Nanobody substitutions against the ribosomal silencing factor RsfS

The target was the ribosomal silencing factor RsfS from Clostridia: MNAQETARYICEALLERKGKEIDVLHVEHLTSLTEYFVICTATSTTQVKALADSVEYHLKYDHDITPHHIEGFESSTWILLDYGSVLVHVFVPEARKFYNLENLWKDGTPISLKELGVQDEEVQ

The starting nanobody, numbered sequentially rather than by an antibody scheme, was: QVQLVESGGGSVQAGGSLRLSCAASGYLSDSYIVGWFRQAPGKEREGVAALRVADGSTYYADSVKGRFTVSLDNAKNTVYLQMNSLKPEDTALYYCAALDLLELGSGGGDIFQYWGQGTQVTVSA

Predicted starting complex, target first:
Amino acid sequence: MNAQETARYICEALLERKGKEIDVLHVEHLTSLTEYFVICTATSTTQVKALADSVEYHLKYDHDITPHHIEGFESSTWILLDYGSVLVHVFVPEARKFYNLENLWKDGTPISLKELGVQDEEVQ
Amino acid sequence: QVQLVESGGGSVQAGGSLRLSCAASGYLSDSYIVGWFRQAPGKEREGVAALRVADGSTYYADSVKGRFTVSLDNAKNTVYLQMNSLKPEDTALYYCAALDLLELGSGGGDIFQYWGQGTQVTVSA
């Protein structure tokens, strides 16, 4: 499976469940851990779980893609889904601000949802 | 590779103070987060406080805000948890943990990759 396609499917699943502030970073030139980060904000720990469940459900049932691992933190203030070539992070707002992965990986290449192929202008 | 050793646990009366130490063996680069967790008997382990090594910024659970302070002594490679105004509900086994943000996804089930053995804190009424 193409990593960019996997990231697109993830973003579509996040948007379906009203994920906010979805950022995609291409990091293959910086690390061998993964090719893309997908970072999303949820409004509550309940929505963190709902977004993670949406990603897992749609990737499995629509695309036959399962994660290597799903990891949670602090009663779901942060969930990580590890698809190998894509790492997905869903945060509540305070946790996103504190961990600030975007700044740590600021030399990564931001990829717009349009560039990824997501029909995102009608969905926020 | 990082190894973490907690110390400073003990028994204290309600309203008292205790300072926990977490000595790290190995380099804590700017990509690290050091966190304090606790687990009371029969309860899930919960995050208490975290510190970002890069700039010293901190993040606290609501239950401890204003009472607990996390800090880093770079010269000693040690993270402290200062616990003030202790309550019986703070009784737990306290763990130090470390996360290298550059290594996310390598932990095999936990976001934090390195864990200490724990130190017991008991707060009597």
């Amino acid at each position: 499976m193409n990593a960019q396609e996997t990231a697109r499917y993830i973003c579509e699943a996040l948007l379906e469940r009203k994920g906010k502030e979805i950022d995609v970073l291409h990091v293959e030139h910086l690390t061998s851990l993964t090719e893309y980060f997908v970072i999303c904000t949820a409004t509550s720990t309940t929505q963190v779980k709902a977004l993670a469940d949406s990603v897992e459900y749609h990737l499995k049932y629509d695309h036959d893609i399962t994660p290597h691992h799903i990891e949670g933190f602090e009663s779901s203030t942060w969930i990580l889904l590890d698809y190998g070539s894509v790492l997905v992070h869903v945060f509540v707002p305070e946790a996103r601000k504190f961990y600030n992965l975007e700044n740590l990986w600021k030399d990564g290449t931001p990829i717009s949802l349009k560039e990824l192929g997501v029909q995102d202008e009608e969905v926020q | 590779q990082v190894q973490l050793v907690e110390s400073g646990g003990g028994s204290v009366q309600a309203g008292g103070s205790l300072r926990l130490s977490c000595a790290a063996s190995g380099y804590l680069s700017d990509s690290y987060i050091v966190g304090w967790f606790r687990q009371a008997p029969g309860k899930e382990r919960e995050g208490v406080a975290a510190l970002r090594v890069a700039d010293g910024s901190t993040y606290y659970a609501d239950s401890v805000k204003g009472r607990f302070t996390v800090s880093l002594d770079n010269a000693k490679n040690t993270v402290y948890l200062q616990m003030n105004s202790l309550k019986p509900e703070d009784t737990a086994l306290y763990y130090c943990a470390a996360l290298d943000l550059l290594e996310l996804g390598s932990g095999g089930g936990d976001i934090f990759q390195y864990w200490g053995q724990g130190t017991q804190v008991t707060v009597s009424a």

Nothing was measured in the lab, and every structure and outcome came from computational prediction.

The first candidate changed I to D at position 33 in CDR1 and L to W at position 101 in CDR3. The predicted verdict was greatly reduced binding, with no reliable placement on the target. I33 had rested against the target's F98 and Y99, and the binder's L101 against the target's L101 and L104. Burying a charge or crowding in a large ring could each have spoiled this hydrophobic helical surface, so the starting design stayed.

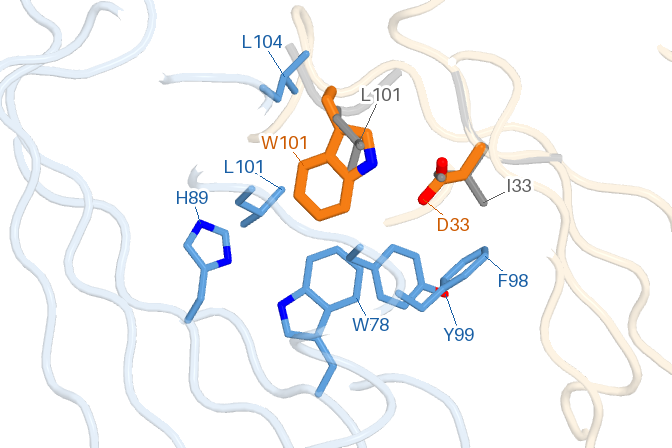
I33D and L101W laid onto the earlier pose near target F98, Y99, L101 and L104, with old side chains gray, new ones orange and target residues blue. These views use one predicted model apiece and draw its polar contacts as dashes; only those that persist from model to model count as bonds in the text.

Next came G to K at position 105 and S to R at position 106, both in CDR3. The bottom line was improved predicted binding. G105 had only grazed the target, whereas lysine reached out to hydrogen-bond with the backbone of target L33 and G84 and lay against L33, D82 and L87. Position 106 made no lasting contact either way. Lysine's reach and charge offered a plausible explanation, although it was not tested alone. Both substitutions were carried forward.

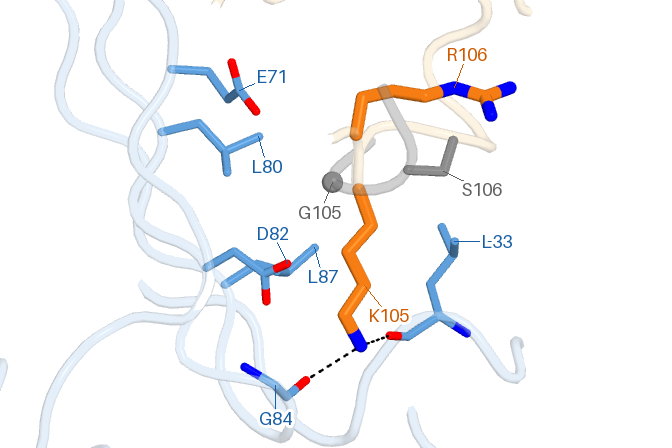
G105K and S106R with target L33, D82, G84 and L87.

The third candidate changed L to Q at position 102 and G to N at position 109, again in CDR3. Its predicted fit was far worse than that of the best design so far. Glutamine kept the leucine's contact with target W105 but lost target L104. Asparagine gave up the hydrogen bond from the glycine's backbone to target E71, perhaps because the loop needed glycine's flexibility there. The binder's I111 gained contact with target F73, but the pair was dropped.

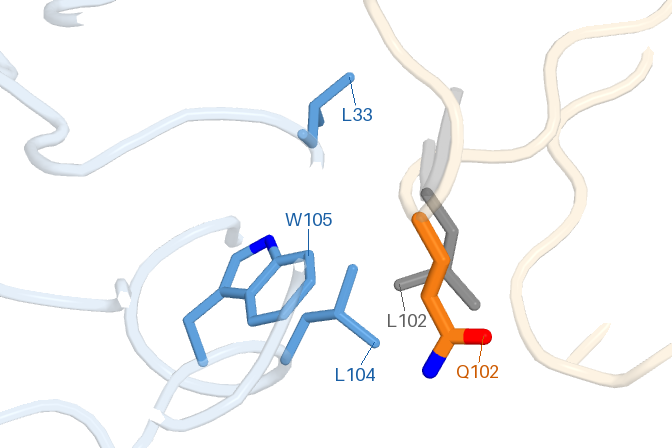
L102Q with target L33, L104 and W105.

Following R to L at position 52, G to A at position 107 and D to N at position 110, the target was expected to be bound far more weakly. No dependable pose emerged. R52, in CDR2, had both lain against target F98 and hydrogen-bonded to its backbone, a bond that leucine's side chain cannot make. The two CDR3 residues had only brushed target E71. That made arginine the natural suspect, without clearing the others.

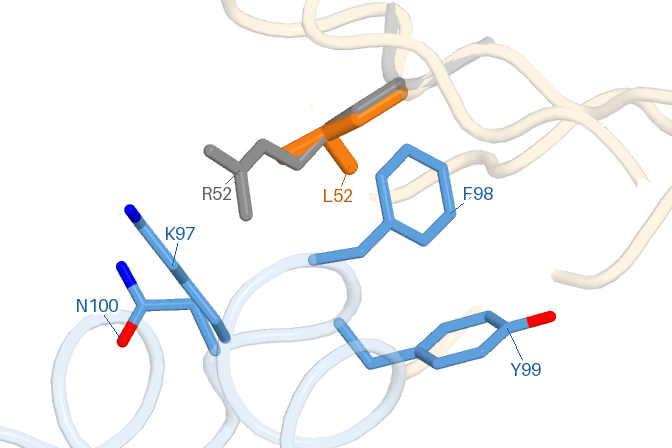
R52L laid onto the earlier pose beside target K97, F98, Y99 and N100.

For L to M at position 104 with K to Y at position 105, the predicted verdict was reduced binding. The binder's L104 had sat on the target's strand residues W78 and L80, and methionine shifted to target H89 and L101. Tyrosine touched target L80 and L87 and hydrogen-bonded to H89, but surrendered lysine's bonds to the target backbone. Apparently the new contacts did not repay the old ones, and neither substitution was kept.

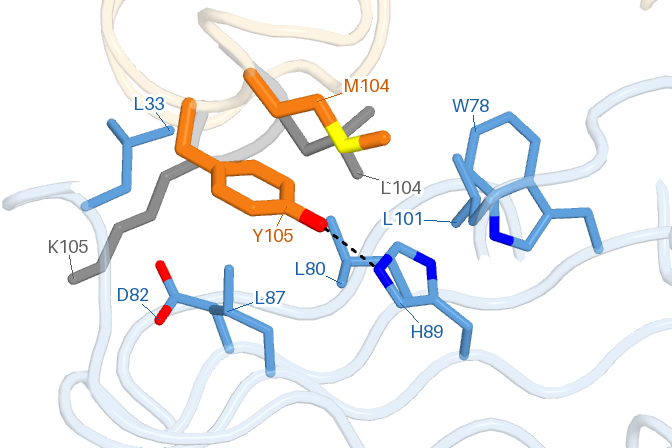
L104M and K105Y with target L33, W78, L80, L87, H89 and L101.

The next candidate changed L to I at position 51, R to I at position 52 and G to T at position 109. The bottom line was much poorer predicted binding, and no trustworthy pose. The binder's L51 had scarcely met target F98, but R52 and G109 had supplied hydrogen bonds to target F98 and E71. Isoleucine could not replace arginine's bond, and branched threonine may have restricted the loop. Either could have accounted for the loss.

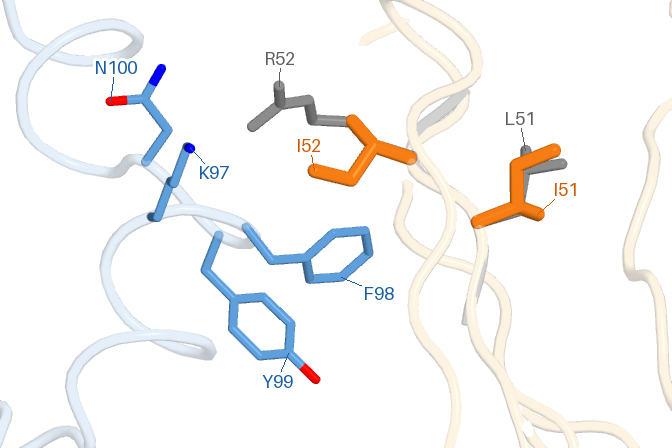
L51I and R52I laid onto the earlier pose near target F98, Y99 and N100.

With L to N at position 99 and L to E at position 102, the predicted fit fell far below that of the best design so far. The complex could not be modelled with confidence. These CDR3 leucines had covered target W78 and target L104 and W105, respectively. Making both polar, and one charged, probably removed too much hydrophobic contact at once.

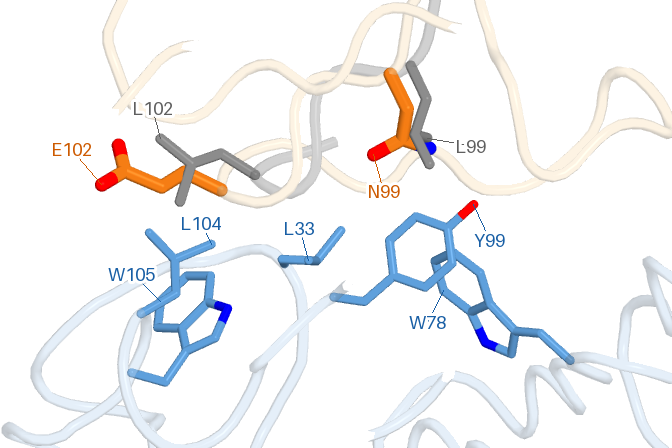
L99N and L102E with target W78, Y99, L104 and W105.

Following L to D at position 102 and I to N at position 111, the target was expected to be held much less well. Short, charged aspartate left target L104 and W105 and merely skimmed L33. Isoleucine had leaned on target E71 and W78, and asparagine stayed against W78 while forming hydrogen bonds with both. The binder's D110 also gained a bond to target S75, while its Y59 lost target A95. Extra hydrogen bonds, it seemed, did not make up for lost hydrophobic packing.

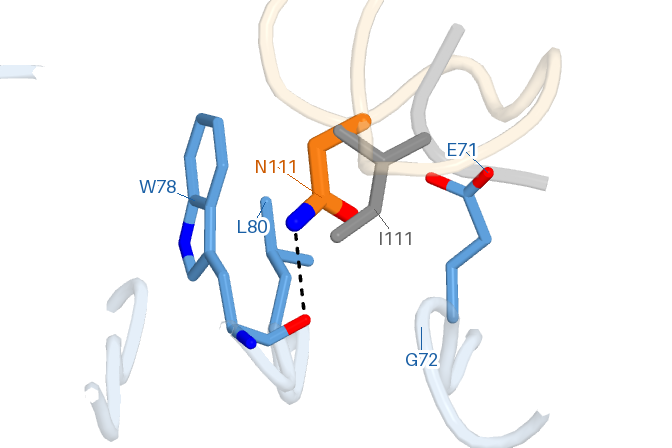
I111N with target E71, G72, W78 and L80.

Then came L to F at position 102, G to N at position 108 and F to V at position 112. The predicted verdict was sharply reduced binding, without a credible pose. The leucine had contacted target L104 and W105, while G108 and F112 had only lightly touched target E71 and Y99. Those contacts did not explain so large a loss, though a change in the shape of CDR3 was possible.

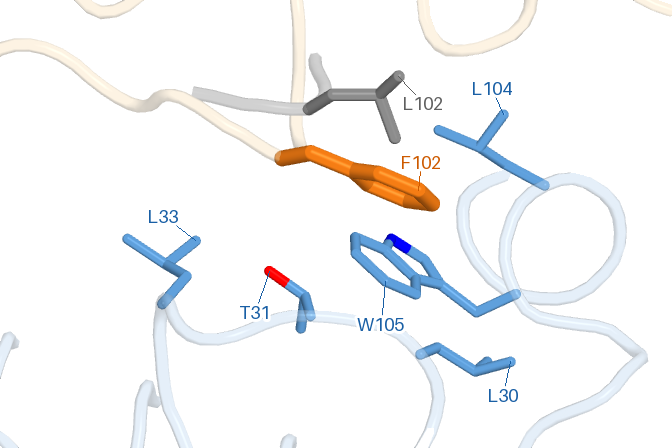
L102F with target L30, T31, L33, L104 and W105.

Another candidate paired L to F at position 102 with K to V at position 105. The bottom line was poorer predicted binding. Phenylalanine preserved the contacts with target L104 and W105, but valine made no stable contact where lysine had reached target L33, D82, G84 and L87. That pointed toward position 105, where a short, branched side chain may have offered neither reach nor flexibility. The design with K105 and R106 remained the best so far.

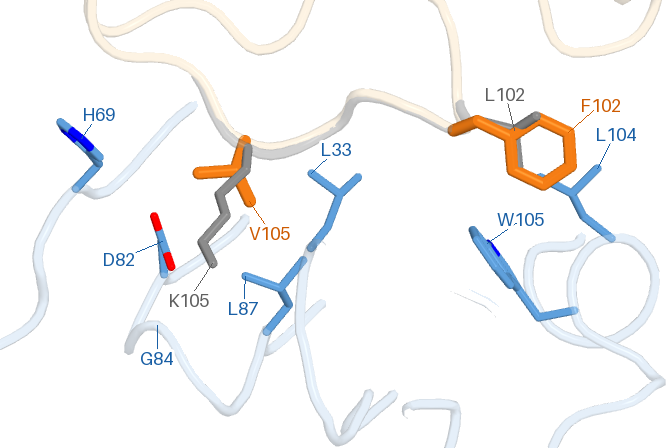
L102F and K105V with target L33, D82, G84, L87, L104 and W105.

For L to M at position 101 with R to E at position 106, the predicted fit was far worse than that of the best design so far. Methionine kept target L101 and L104 and added W78 and Y99, and the binder's F37 and F112 picked up target F73. Position 106 still had no persistent partner, so the contacts did not explain the outcome. Reversing a charge near a site containing the acidic E71 and D82 may have hurt at a distance.

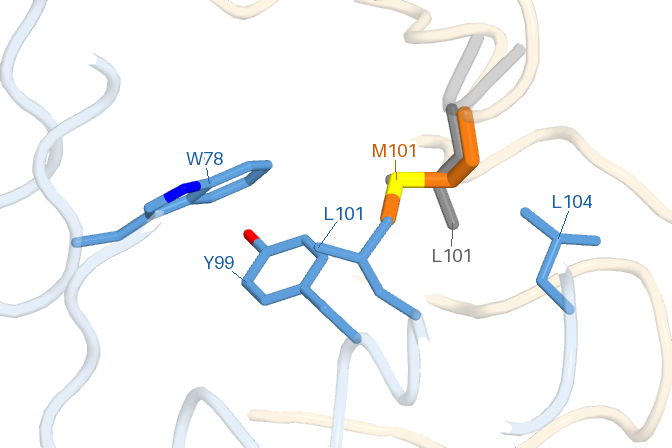
L101M with target W78, Y99, L101 and L104.

Following S to G at position 57 in CDR2 and F to Y at position 112 in CDR3, the target was expected to be bound better. Position 57 hardly touched target F98 before or after. Where phenylalanine had just grazed target Y99, tyrosine settled against it and added a hydrogen bond, as a ring bearing a hydroxyl can. The binder's G109 gained a backbone-to-backbone bond with target G72, while K105 slipped off target L33. Tyrosine was the likelier contributor, and both substitutions went forward.

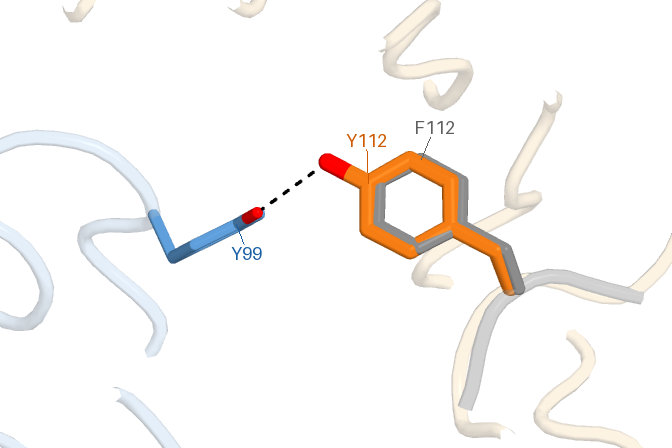
F112Y with target Y99.

The next candidate changed Y to W at position 32, L to F at position 99 and L to D at position 102. The predicted verdict was greatly reduced binding, with no settled pose. Y32, in CDR1, had made no regular contact, while the leucines had lain on target W78, L104 and W105. A negative charge again faced that hydrophobic patch, though the two larger rings could also have interfered.

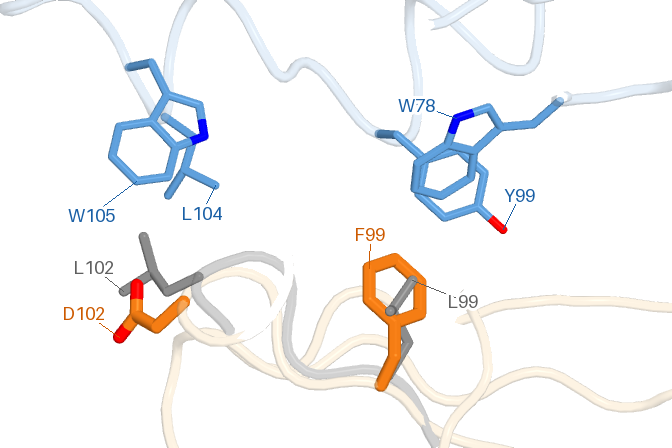
L99F and L102D laid onto the earlier pose near target W78, Y99, L104 and W105.

For G to H at position 107 with G to N at position 109, the bottom line was poorer predicted binding. By now both glycines hydrogen-bonded through their backbones to target E71, and G109 also to target G72. The replacements lost all these bonds. The binder's L101 also left target W78, and its Y112 traded packing on target Y99 for F73. Side chains probably kept this stretch from lying close to the target's strand, and the glycines stayed.

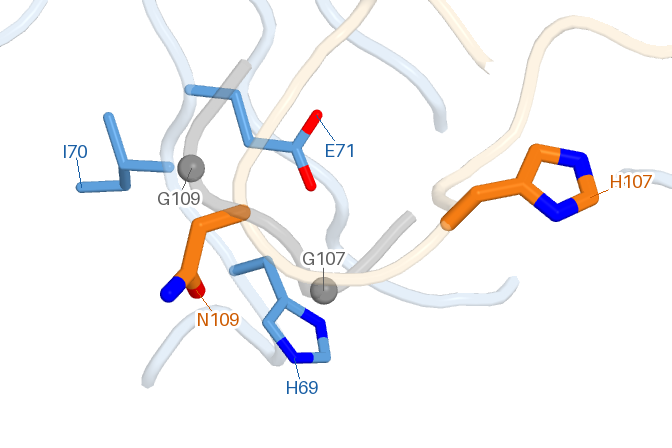
G107H and G109N with target H69, I70 and E71.

Then came L to R at position 101, L to Q at position 102 and K to G at position 105. The predicted fit was better than that of the best design so far. Leucine 101 had been touching target W78 and L104. Arginine lay along target L101 and L104, hydrogen-bonded to the backbone of target Y99, and used its own backbone to bond with W105. Its long stem and polar tip seemed to suit both jobs. Glutamine again kept only target W105.

K105 had by then lost its steady contacts, and the restored glycine made a backbone bond to target H69. Elsewhere, the binder's S31, L99 and L104 gained target L104, Y99 and H89, respectively, while G109 and D110 lost bonds to target E71 and I111 left target L80. No single substitution could take the credit, and all three were kept. Since Q102 now appeared in an improved design, G109N looked the likelier problem in their earlier pairing.

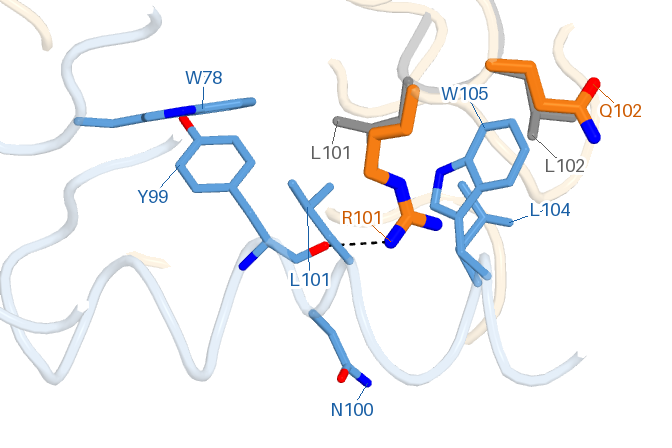
L101R and L102Q with target Y99, L101, L104 and W105.

That candidate was the best overall, with a confidently modelled interface and far better predicted binding than the start. It carried G57, R101, Q102, R106 and Y112, with position 105 back at glycine.

Its sequence was: QVQLVESGGGSVQAGGSLRLSCAASGYLSDSYIVGWFRQAPGKEREGVAALRVADGGTYYADSVKGRFTVSLDNAKNTVYLQMNSLKPEDTALYYCAALDRQELGRGGGDIYQYWGQGTQVTVSA

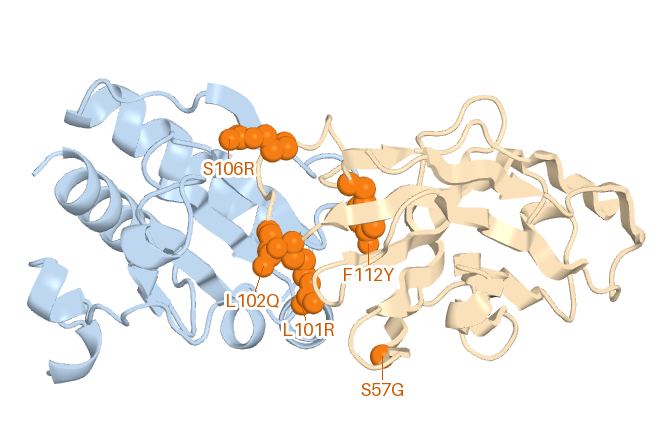
The final complex, with the target pale blue, the binder pale orange and side chains that differ from the start as orange spheres.

So what did this target want? On its helical surface, the predictions favored the binder's I33, A50, R52 and Y59 around target F98, with arginine supplying a hydrogen bond. They favored tyrosine at 112 against target Y99, and arginine at 101 to combine packing with polar bonds. Position 102 needed to cover target W105, which leucine and glutamine both did. On the strands, they favored aliphatic side chains at 99, 104 and 111 over target W78, and glycines at 107 and 109 whose backbones could reach target E71 and G72. Position 105 worked as lysine or glycine, depending on its setting.

With the caution that substitutions always came in groups, the predictions argued against acidic residues at 33, 102 and 106, aliphatic replacements for R52, and side chains on the glycines from 107 to 109. They also gave no reason to chase contacts for their own sake, since several candidates gained some and were still predicted to bind worse.